User: The target is a GyrI-like domain-containing protein from Euryarchaeota. What site does it offer this 69-residue minibinder?

Target sequence: MEIKLKKTEEKQVAYIFYTGPVEDMGDLIGEIVDWMMAQNVEMTGPPYSAYYTSPAEVAPQDMQYEMGVPFAGQASEAGKVKIKTMPVQKVISAIHKGPYSEVGPVYEVLMNKVIEDGYQMIGAPIEIYFNSPMEVPESDLLTEIQFPVVKI

Starting binder: SEEDDEEIKKLLKELKEKFGFNTYLLWLIFIFAKSKGKQKELIEVLKEALKSDDKEDVKKALRKFLQSR

Folding the sequences together gives this model.
């Protein structure tokens, strides 16, 4: 597994921030897709999630996370859907190949790298989903895990 | 079921080919349907949508499905 230090690109995203079980993410996905069709906007890249809490630290009902999509075009916030600009950020990242349930060890590897290289986390870990089970078997799923960082 | 999942994948590929829907969008619709256990309902929506030649009618049908509980 290759670990990379890189800068992300600035992008406009539509997202929902949610407190509750991760199992409720399907509801967020449905609302965002409906919003995109209502606003007549197009996705410009893969969907993402960001996790503000860890399942090791909070009960499932207290998980805080967001699900979002990058998009182009003029649009208005509606319902639970918010719009923000994700800035250019320095990230320490790795690509996980395999089932989503197996991403946990990647978080440990990345956290160790952050510490070893003298970085500090400045934001929630981000998962970016480059392909889908619609296209490939679970063993070929590609998920990038990004840790936003700054050098101390 | 796995059979329903394969039918949905086939129908979504046909929808993409016919109307040019964004692949990420279709992927999210598939994930939504699985999360709600609505694979069979999605199959029926997609089969009906593929009879249309109007992308806006297809979008309306998909939005109705997304809003259903």
């Amino acid at each position: 597994m290759e670990i990379k230090l890189k800068k992300t690109e600035e992008k406009q995203v539509a997202y929902i921030f949610y407190t509750g079980p991760v199992e409720d993410m399907g509801d967020l996905i449905g609302e965002i897709v409906d919003w995109m069709m209502a606003q007549n906007v197009e996705m410009t890249g893969p969907p993402y999630s960001a996790y503000y809490t860890s399942p090791a630290e909070v009960a499932p009902q207290d998980m805080q996370y967001e699900m979002g999509v990058p998009f182009a075009g003029q649009a208005s916030e509606a319902g639970k859907v918010k719009i923000k600009t994700m800035p250019v950020q320095k990230v320490i990242s790795a690509i996980h190949k395999g089932p989503y349930s197996e991403v946990g060890p990647v978080y440990e590897v990345l956290m160790n790298k952050v510490i070893e290289d003298g970085y500090q986390m400045i934001g929630a870990p981000i998962e970016i989903y480059f392909n889908s089970p619609m296209e490939v078997p679970e063993s070929d799923l590609l998920t990038e895990i990004q840790f936003p960082v700054v050098k101390i | 079921s796995e059979e329903d999942d394969e039918e949905i994948k086939k129908l979504l590929k046909e929808l993409k080919e016919k109307f040019g829907f964004n692949t990420y969008l279709l992927w999210l619709i598939f994930i939504f349907a699985k999360s709600k256990g609505k694979q069979k309902e999605l199959i029926e929506v997609l089969k009906e949508a593929l009879k249309s030649d109007d992308k806006e009618d297809v979008k309306k049908a998909l939005r109705k499905f997304l809003q259903s509980r």

Advisor: The site spans a target helix carrying hydrophobic Val33 and Met37 beside acidic Asp27 and Asp34, a loop around Met43 to Pro47, and another loop around Ser132 to Glu135. The binder meets it mainly through helices 2 and 4. Nothing here has been assayed: the structures and all effects on binding are a model's predictions. Each mutant is built from and compared with the reference, meaning the best design so far.

User: What do I29L in helix 2 and L66H in helix 4 do together?

Advisor: Predicted affinity decreases sharply. Binder Leu29 still meets target Val33, as isoleucine does. At position 66, histidine gives up leucine's contact with Val33 and hydrogen bonds to the target backbone at Gly30 and Glu31. Lost hydrophobic packing may be the cost, though the two replacements are not separated.

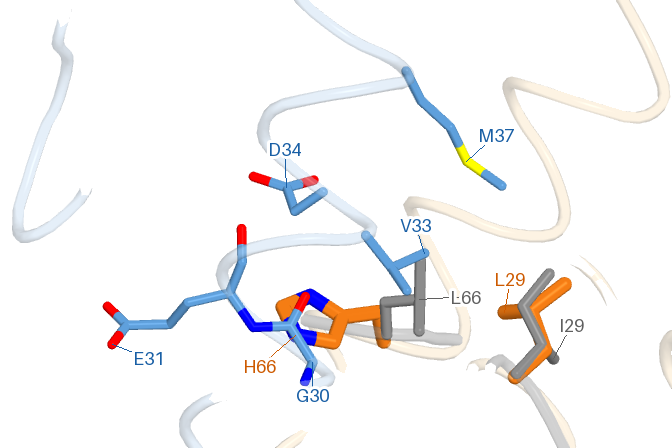
L66H and I29L near target Gly30, Glu31, Val33 and Asp34, with old side chains gray, new ones orange and target residues blue. Throughout, dashed lines are the polar contacts of just the one model drawn; the description keeps to bonds found in a majority of the models.

User: What about K36R in helix 2?

Advisor: Predicted affinity is essentially unchanged, so the reference keeps lysine. Either side chain forms a salt bridge with target Asp27, suggesting that both ways of presenting a positive charge serve.

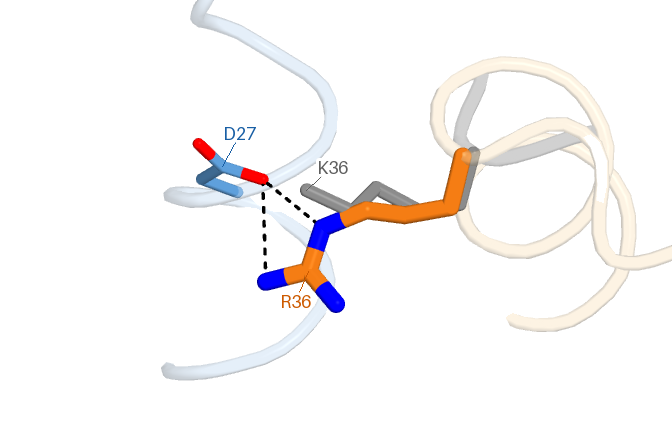
K36R beside target Asp27.

User: And K9H in helix 1 with L26W in helix 2?

Advisor: The pair is expected to reduce affinity. Binder His9 stays against target Met134 but lacks lysine's hydrogen bond to the Pro133 backbone. Binder Leu26 also touches Met134, whereas tryptophan finds no stable contact. Either loss could loosen the hold on this loop.

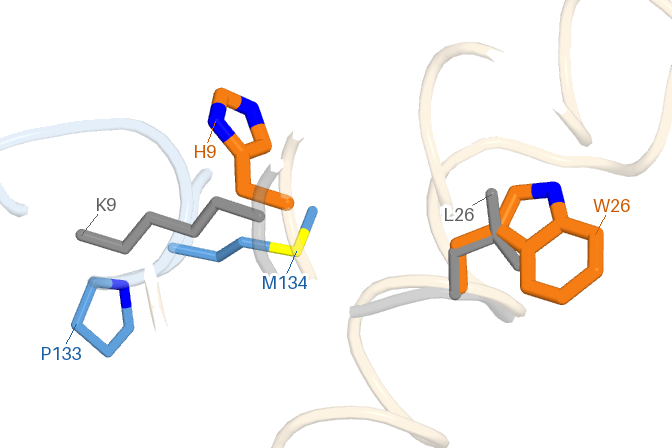
K9H and L26W with target Pro133 and Met134.

User: How does I29V fare?

Advisor: It leaves predicted affinity about level and is not kept. The shorter valine only grazes target Val33, so the fuller contact made by isoleucine appears dispensable.

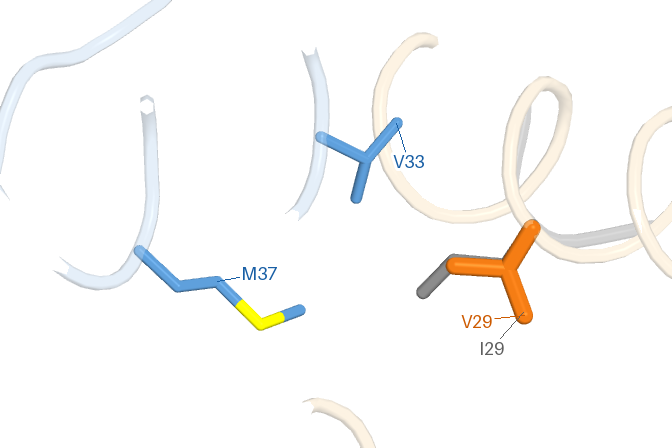
I29V near target Val33 and Met37.

User: What happens with L66R?

Advisor: A large decrease in affinity is predicted. Binder Leu66 rests against target Val33 and Asp34, while the arginine mutant cannot be placed reliably, so its contacts are unknown. A long, charged side chain plausibly suits the surface around Val33 poorly, despite the acid nearby.

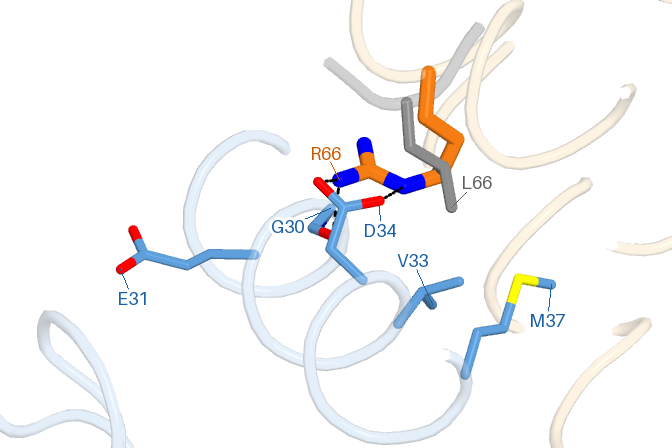
L66R with target Gly30, Val33 and Asp34.

User: And R63H, also in helix 4?

Advisor: This is expected to reduce affinity greatly. Binder Arg63 forms a salt bridge with target Asp34 and lies along Met37 and Ala38. Histidine, shorter and mostly neutral, offers only a hydrogen bond to Asp34. Binder Gln67 also loses target Asp34, and binder Leu26 loses target Met134. Both charge and reach probably matter.

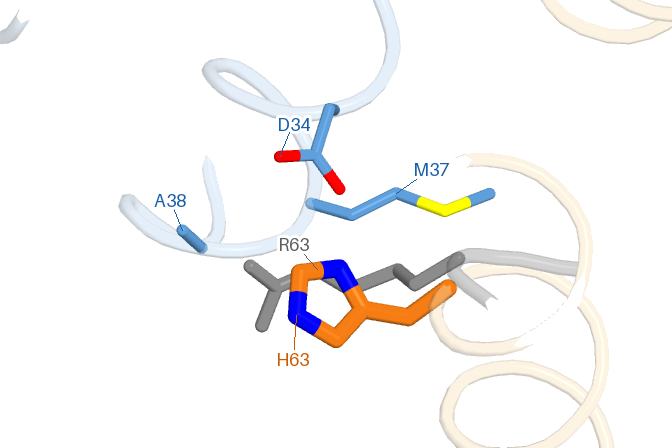
R63H beside target Asp34, Met37 and Ala38.

User: What does Y24V do, early in helix 2?

Advisor: Predicted affinity decreases. Binder Tyr24 covers target Met43, Gly45, Pro46 and Pro47. Valine misses Gly45 and Pro46, and binder Leu28 parts from target Pro47. A small side chain seems unable to span this loop.

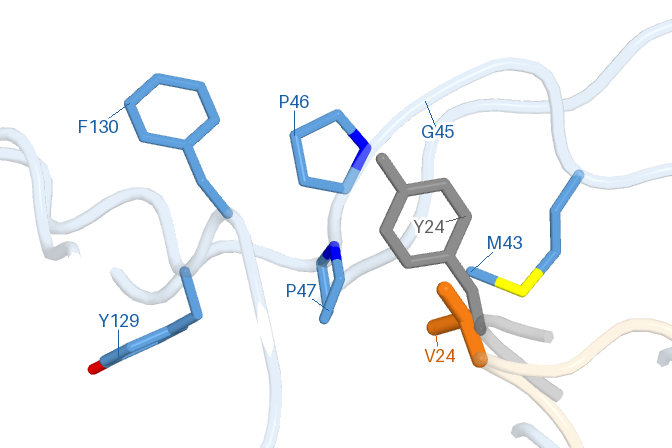
Y24V with target Met43, Gly45, Pro46 and Pro47.

User: How about its neighbor, L25Y?

Advisor: Predicted affinity decreases steeply. Tyrosine retains leucine's contacts with target Val33 and Met37 and adds Met36, so the contacts alone do not explain this. The larger ring or its hydroxyl may be hard to accommodate in a hydrophobic patch.

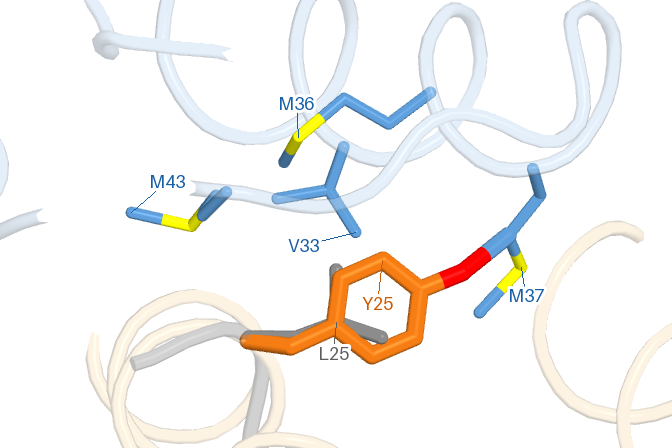
L25Y among target Val33, Met36 and Met37.

User: And N22L, in the loop before helix 2?

Advisor: The replacement is expected to reduce affinity. Binder Asn22 hydrogen bonds to the backbone of target Met43. Leucine touches that residue, but its side chain cannot make the bond, which likely accounts for the loss.

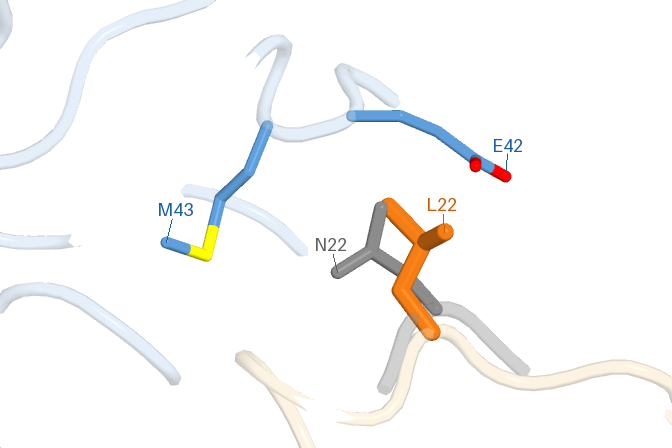
N22L beside target Glu42 and Met43.

User: What comes of Y24R?

Advisor: Predicted affinity increases, and this mutant becomes the reference. Arginine keeps tyrosine's contacts with target Met43, Gly45 and Pro46 while giving up Pro47. Its long chain may follow the loop where valine falls short, but no new contact explains its advantage over tyrosine.

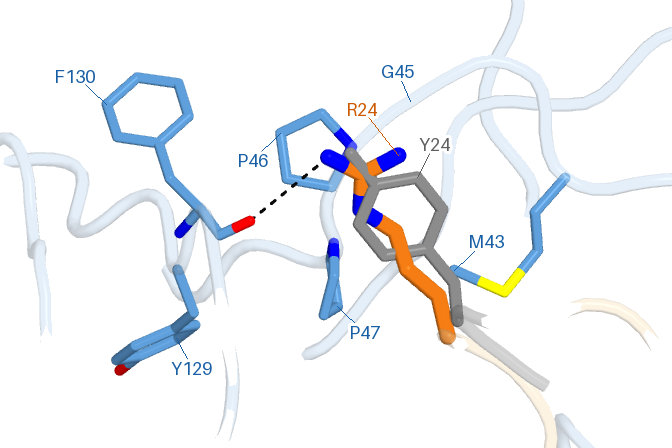
Y24R with target Met43, Gly45, Pro46 and Pro47.

User: What does I29R do on that background?

Advisor: It is expected to reduce affinity severely. Binder Ile29 sits against target Val33, and with arginine there is no dependable bound arrangement to inspect. Since valine is tolerated, the trouble may be extra length and charge beside a hydrophobic surface.

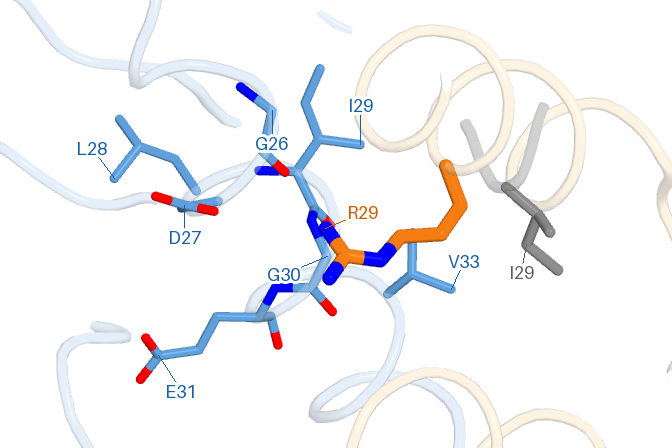
I29R laid onto the earlier design's pose, near target Ile29, Gly30 and Val33.

User: What about T23I with F32H, both in helix 2?

Advisor: Together they are expected to enhance affinity, and both enter the reference. Binder His32 keeps phenylalanine's contact with target Gly30 and adds a hydrogen bond to the Gly26 backbone. Glycines leave the backbone accessible, which may suit a polar ring. Binder Ile23 brushes target Met134 and Glu135, where threonine only skims Glu135, and binder Lys36 gains packing against target Asp27. Neither replacement can be credited alone.

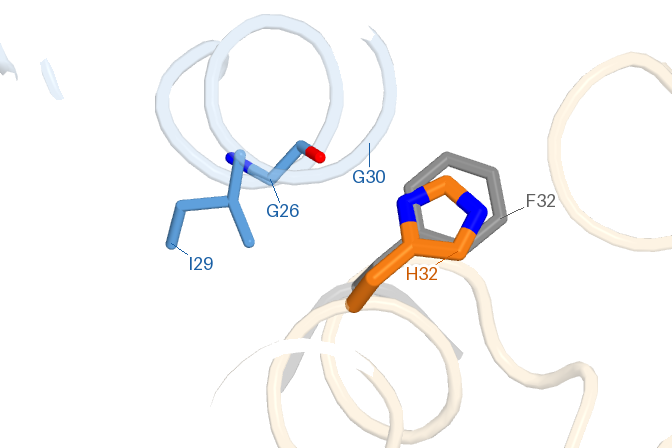
F32H near target Gly26, Ile29 and Gly30.

User: And W27L with H32M, in the same helix?

Advisor: Predicted affinity decreases. Binder Trp27 contacts target Pro47, Asn131 and Ser132, while leucine reaches Glu135 instead. Binder Met32 stays against target Gly30 but loses the bond to Gly26. Contacts between binder helix 1 and the target's Met134 loop also rearrange, leaving several possible causes.

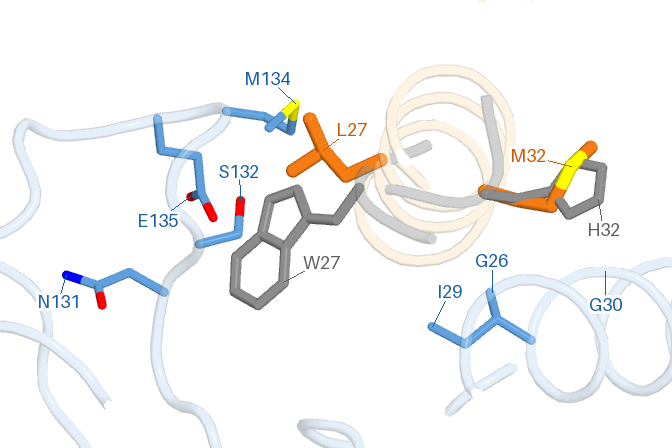
W27L and H32M with target Gly26, Gly30, Ser132 and Glu135.

User: How do R24H and K36Y fare together?

Advisor: They bring a large decrease in predicted affinity. Binder His24 exchanges target Gly45 for Pro47 and bonds to the backbone of Tyr129 and Phe130. Binder Tyr36 replaces the salt bridge to target Asp27 with hydrogen bonds, and binder Lys9 loses its bond to target Pro133. The new bonds may not compensate for removing two positive charges, though each replacement's share is unknown.

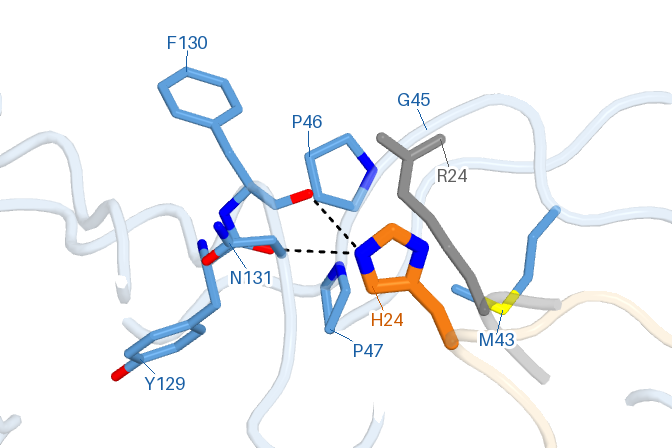
R24H near target Met43, Pro47, Tyr129 and Phe130.

User: What about L28H in helix 2 with K59R in helix 4?

Advisor: Predicted affinity decreases markedly. Binder Leu28 nestles among target Ile29, Val33, Met43, Pro47 and Met67, of which histidine retains only Met43 and Pro47. Binder Arg59 preserves lysine's hydrogen bond to target Asn40 and adds one to the Met37 backbone. The whole binder shifts, with its Lys9 and Leu12 leaving the target's Met134 loop. A polar ring in a hydrophobic cluster is a plausible cause, but is not isolated here.

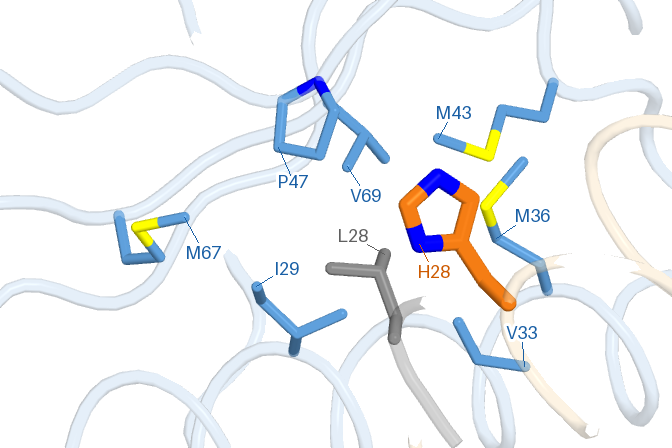
L28H among target Ile29, Val33, Met43, Pro47 and Met67.

User: What does E44K in helix 3 do?

Advisor: No appreciable change in affinity is predicted, and the reference stands. Neither side chain contacts the target consistently, which probably explains why reversing the charge matters little, even though binder Trp27 loses touch with target Asn131.

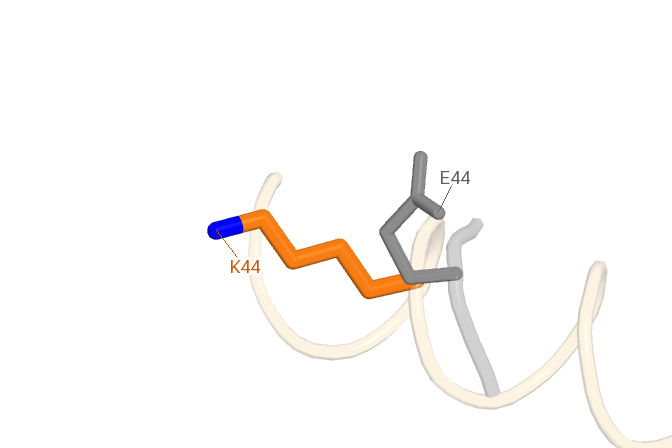
E44K, with no target residue close enough to be drawn.

User: And L28F?

Advisor: It is expected to reduce affinity strongly. Phenylalanine keeps target Ile29, Val33 and Pro47 and reaches Val69, but loses Met43 and Met67. Binder Trp27 changes partners, and binder Lys9 lets go of target Pro133 and Met134. Hydrophobicity alone seems insufficient here, and leucine's size and shape probably count too.

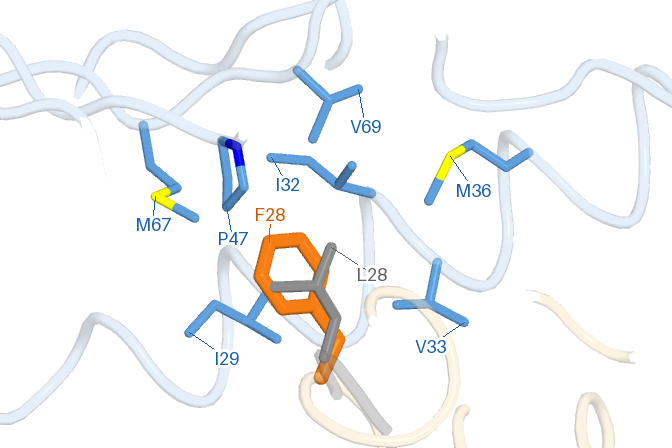
L28F among target Ile29, Val33, Pro47, Met67 and Val69.

User: What happens with W27S?

Advisor: Predicted affinity increases, making this the reference. In place of tryptophan's packing against target Pro47, Asn131 and Ser132, serine hydrogen bonds to Ser132 and touches Met134. Binder Phe30 gains target Pro133, although binder Leu28 loses target Met67. A small polar group may fit this loop better, supplying a bond that the leucine side chain tried earlier cannot.

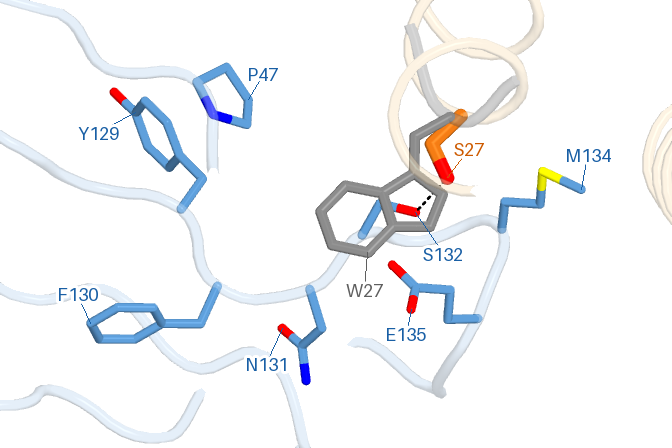
W27S with target Pro47, Asn131, Ser132 and Met134.

User: How about H32Y with K36S?

Advisor: Predicted affinity holds roughly steady, and neither is kept. Binder Tyr32 touches target Gly30 without histidine's bond to Gly26, and binder Ser36 gives up lysine's salt bridge to target Asp27. The contacts do not explain why this costs so little, but it suggests that neither interaction is essential.

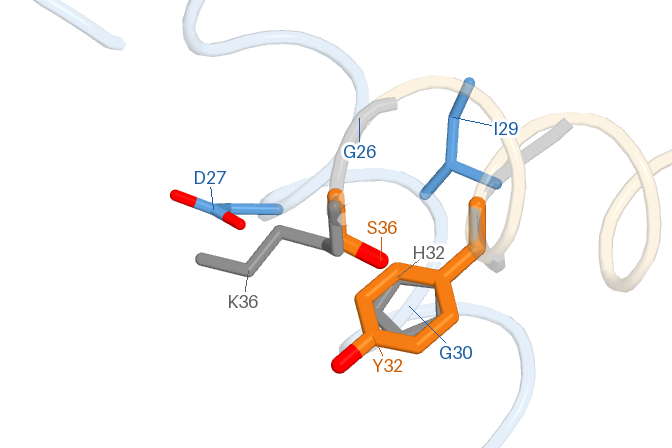
H32Y and K36S near target Gly26, Asp27 and Gly30.

User: Which design is best overall?

Advisor: The one carrying T23I, Y24R, W27S and F32H. Its predicted affinity is far above that of the start, and its interface is modelled with confidence.

Final binder: SEEDDEEIKKLLKELKEKFGFNIRLLSLIFIHAKSKGKQKELIEVLKEALKSDDKEDVKKALRKFLQSR

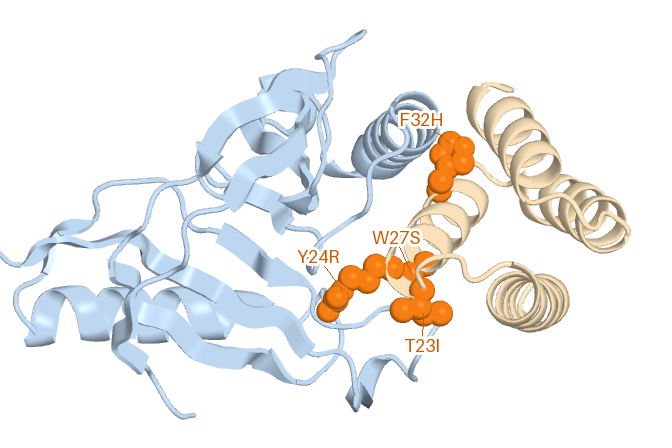
The whole final complex, with the target pale blue, the binder pale orange and the side chains from T23I, Y24R, W27S and F32H as orange spheres.

User: What does this target want from a binder?

Advisor: The predictions favor medium-sized aliphatic side chains around target Val33: binder Leu25, Leu28 and Leu66, with isoleucine or valine at 29. They disfavor aromatic rings at 25 and 28, and arginine at 29 or 66.

Around that core, they favor binder Arg63 reaching target Asp34, binder Asn22 bonding to the target's Met43 backbone, and a long arginine at binder position 24 following the same loop. Histidine at 63, leucine at 22 and valine at 24 are each expected to reduce affinity. At the other target loop, small polar binder Ser27 is preferred to tryptophan, while binder Lys9 and Leu26 appear worth keeping as a pair.

Binder Ile23 and His32 are favored together, though positions 32 and 36 allow some variation. Across the site, the predictions favor preserving the fit of the hydrophobic core over adding hydrogen bonds at its expense.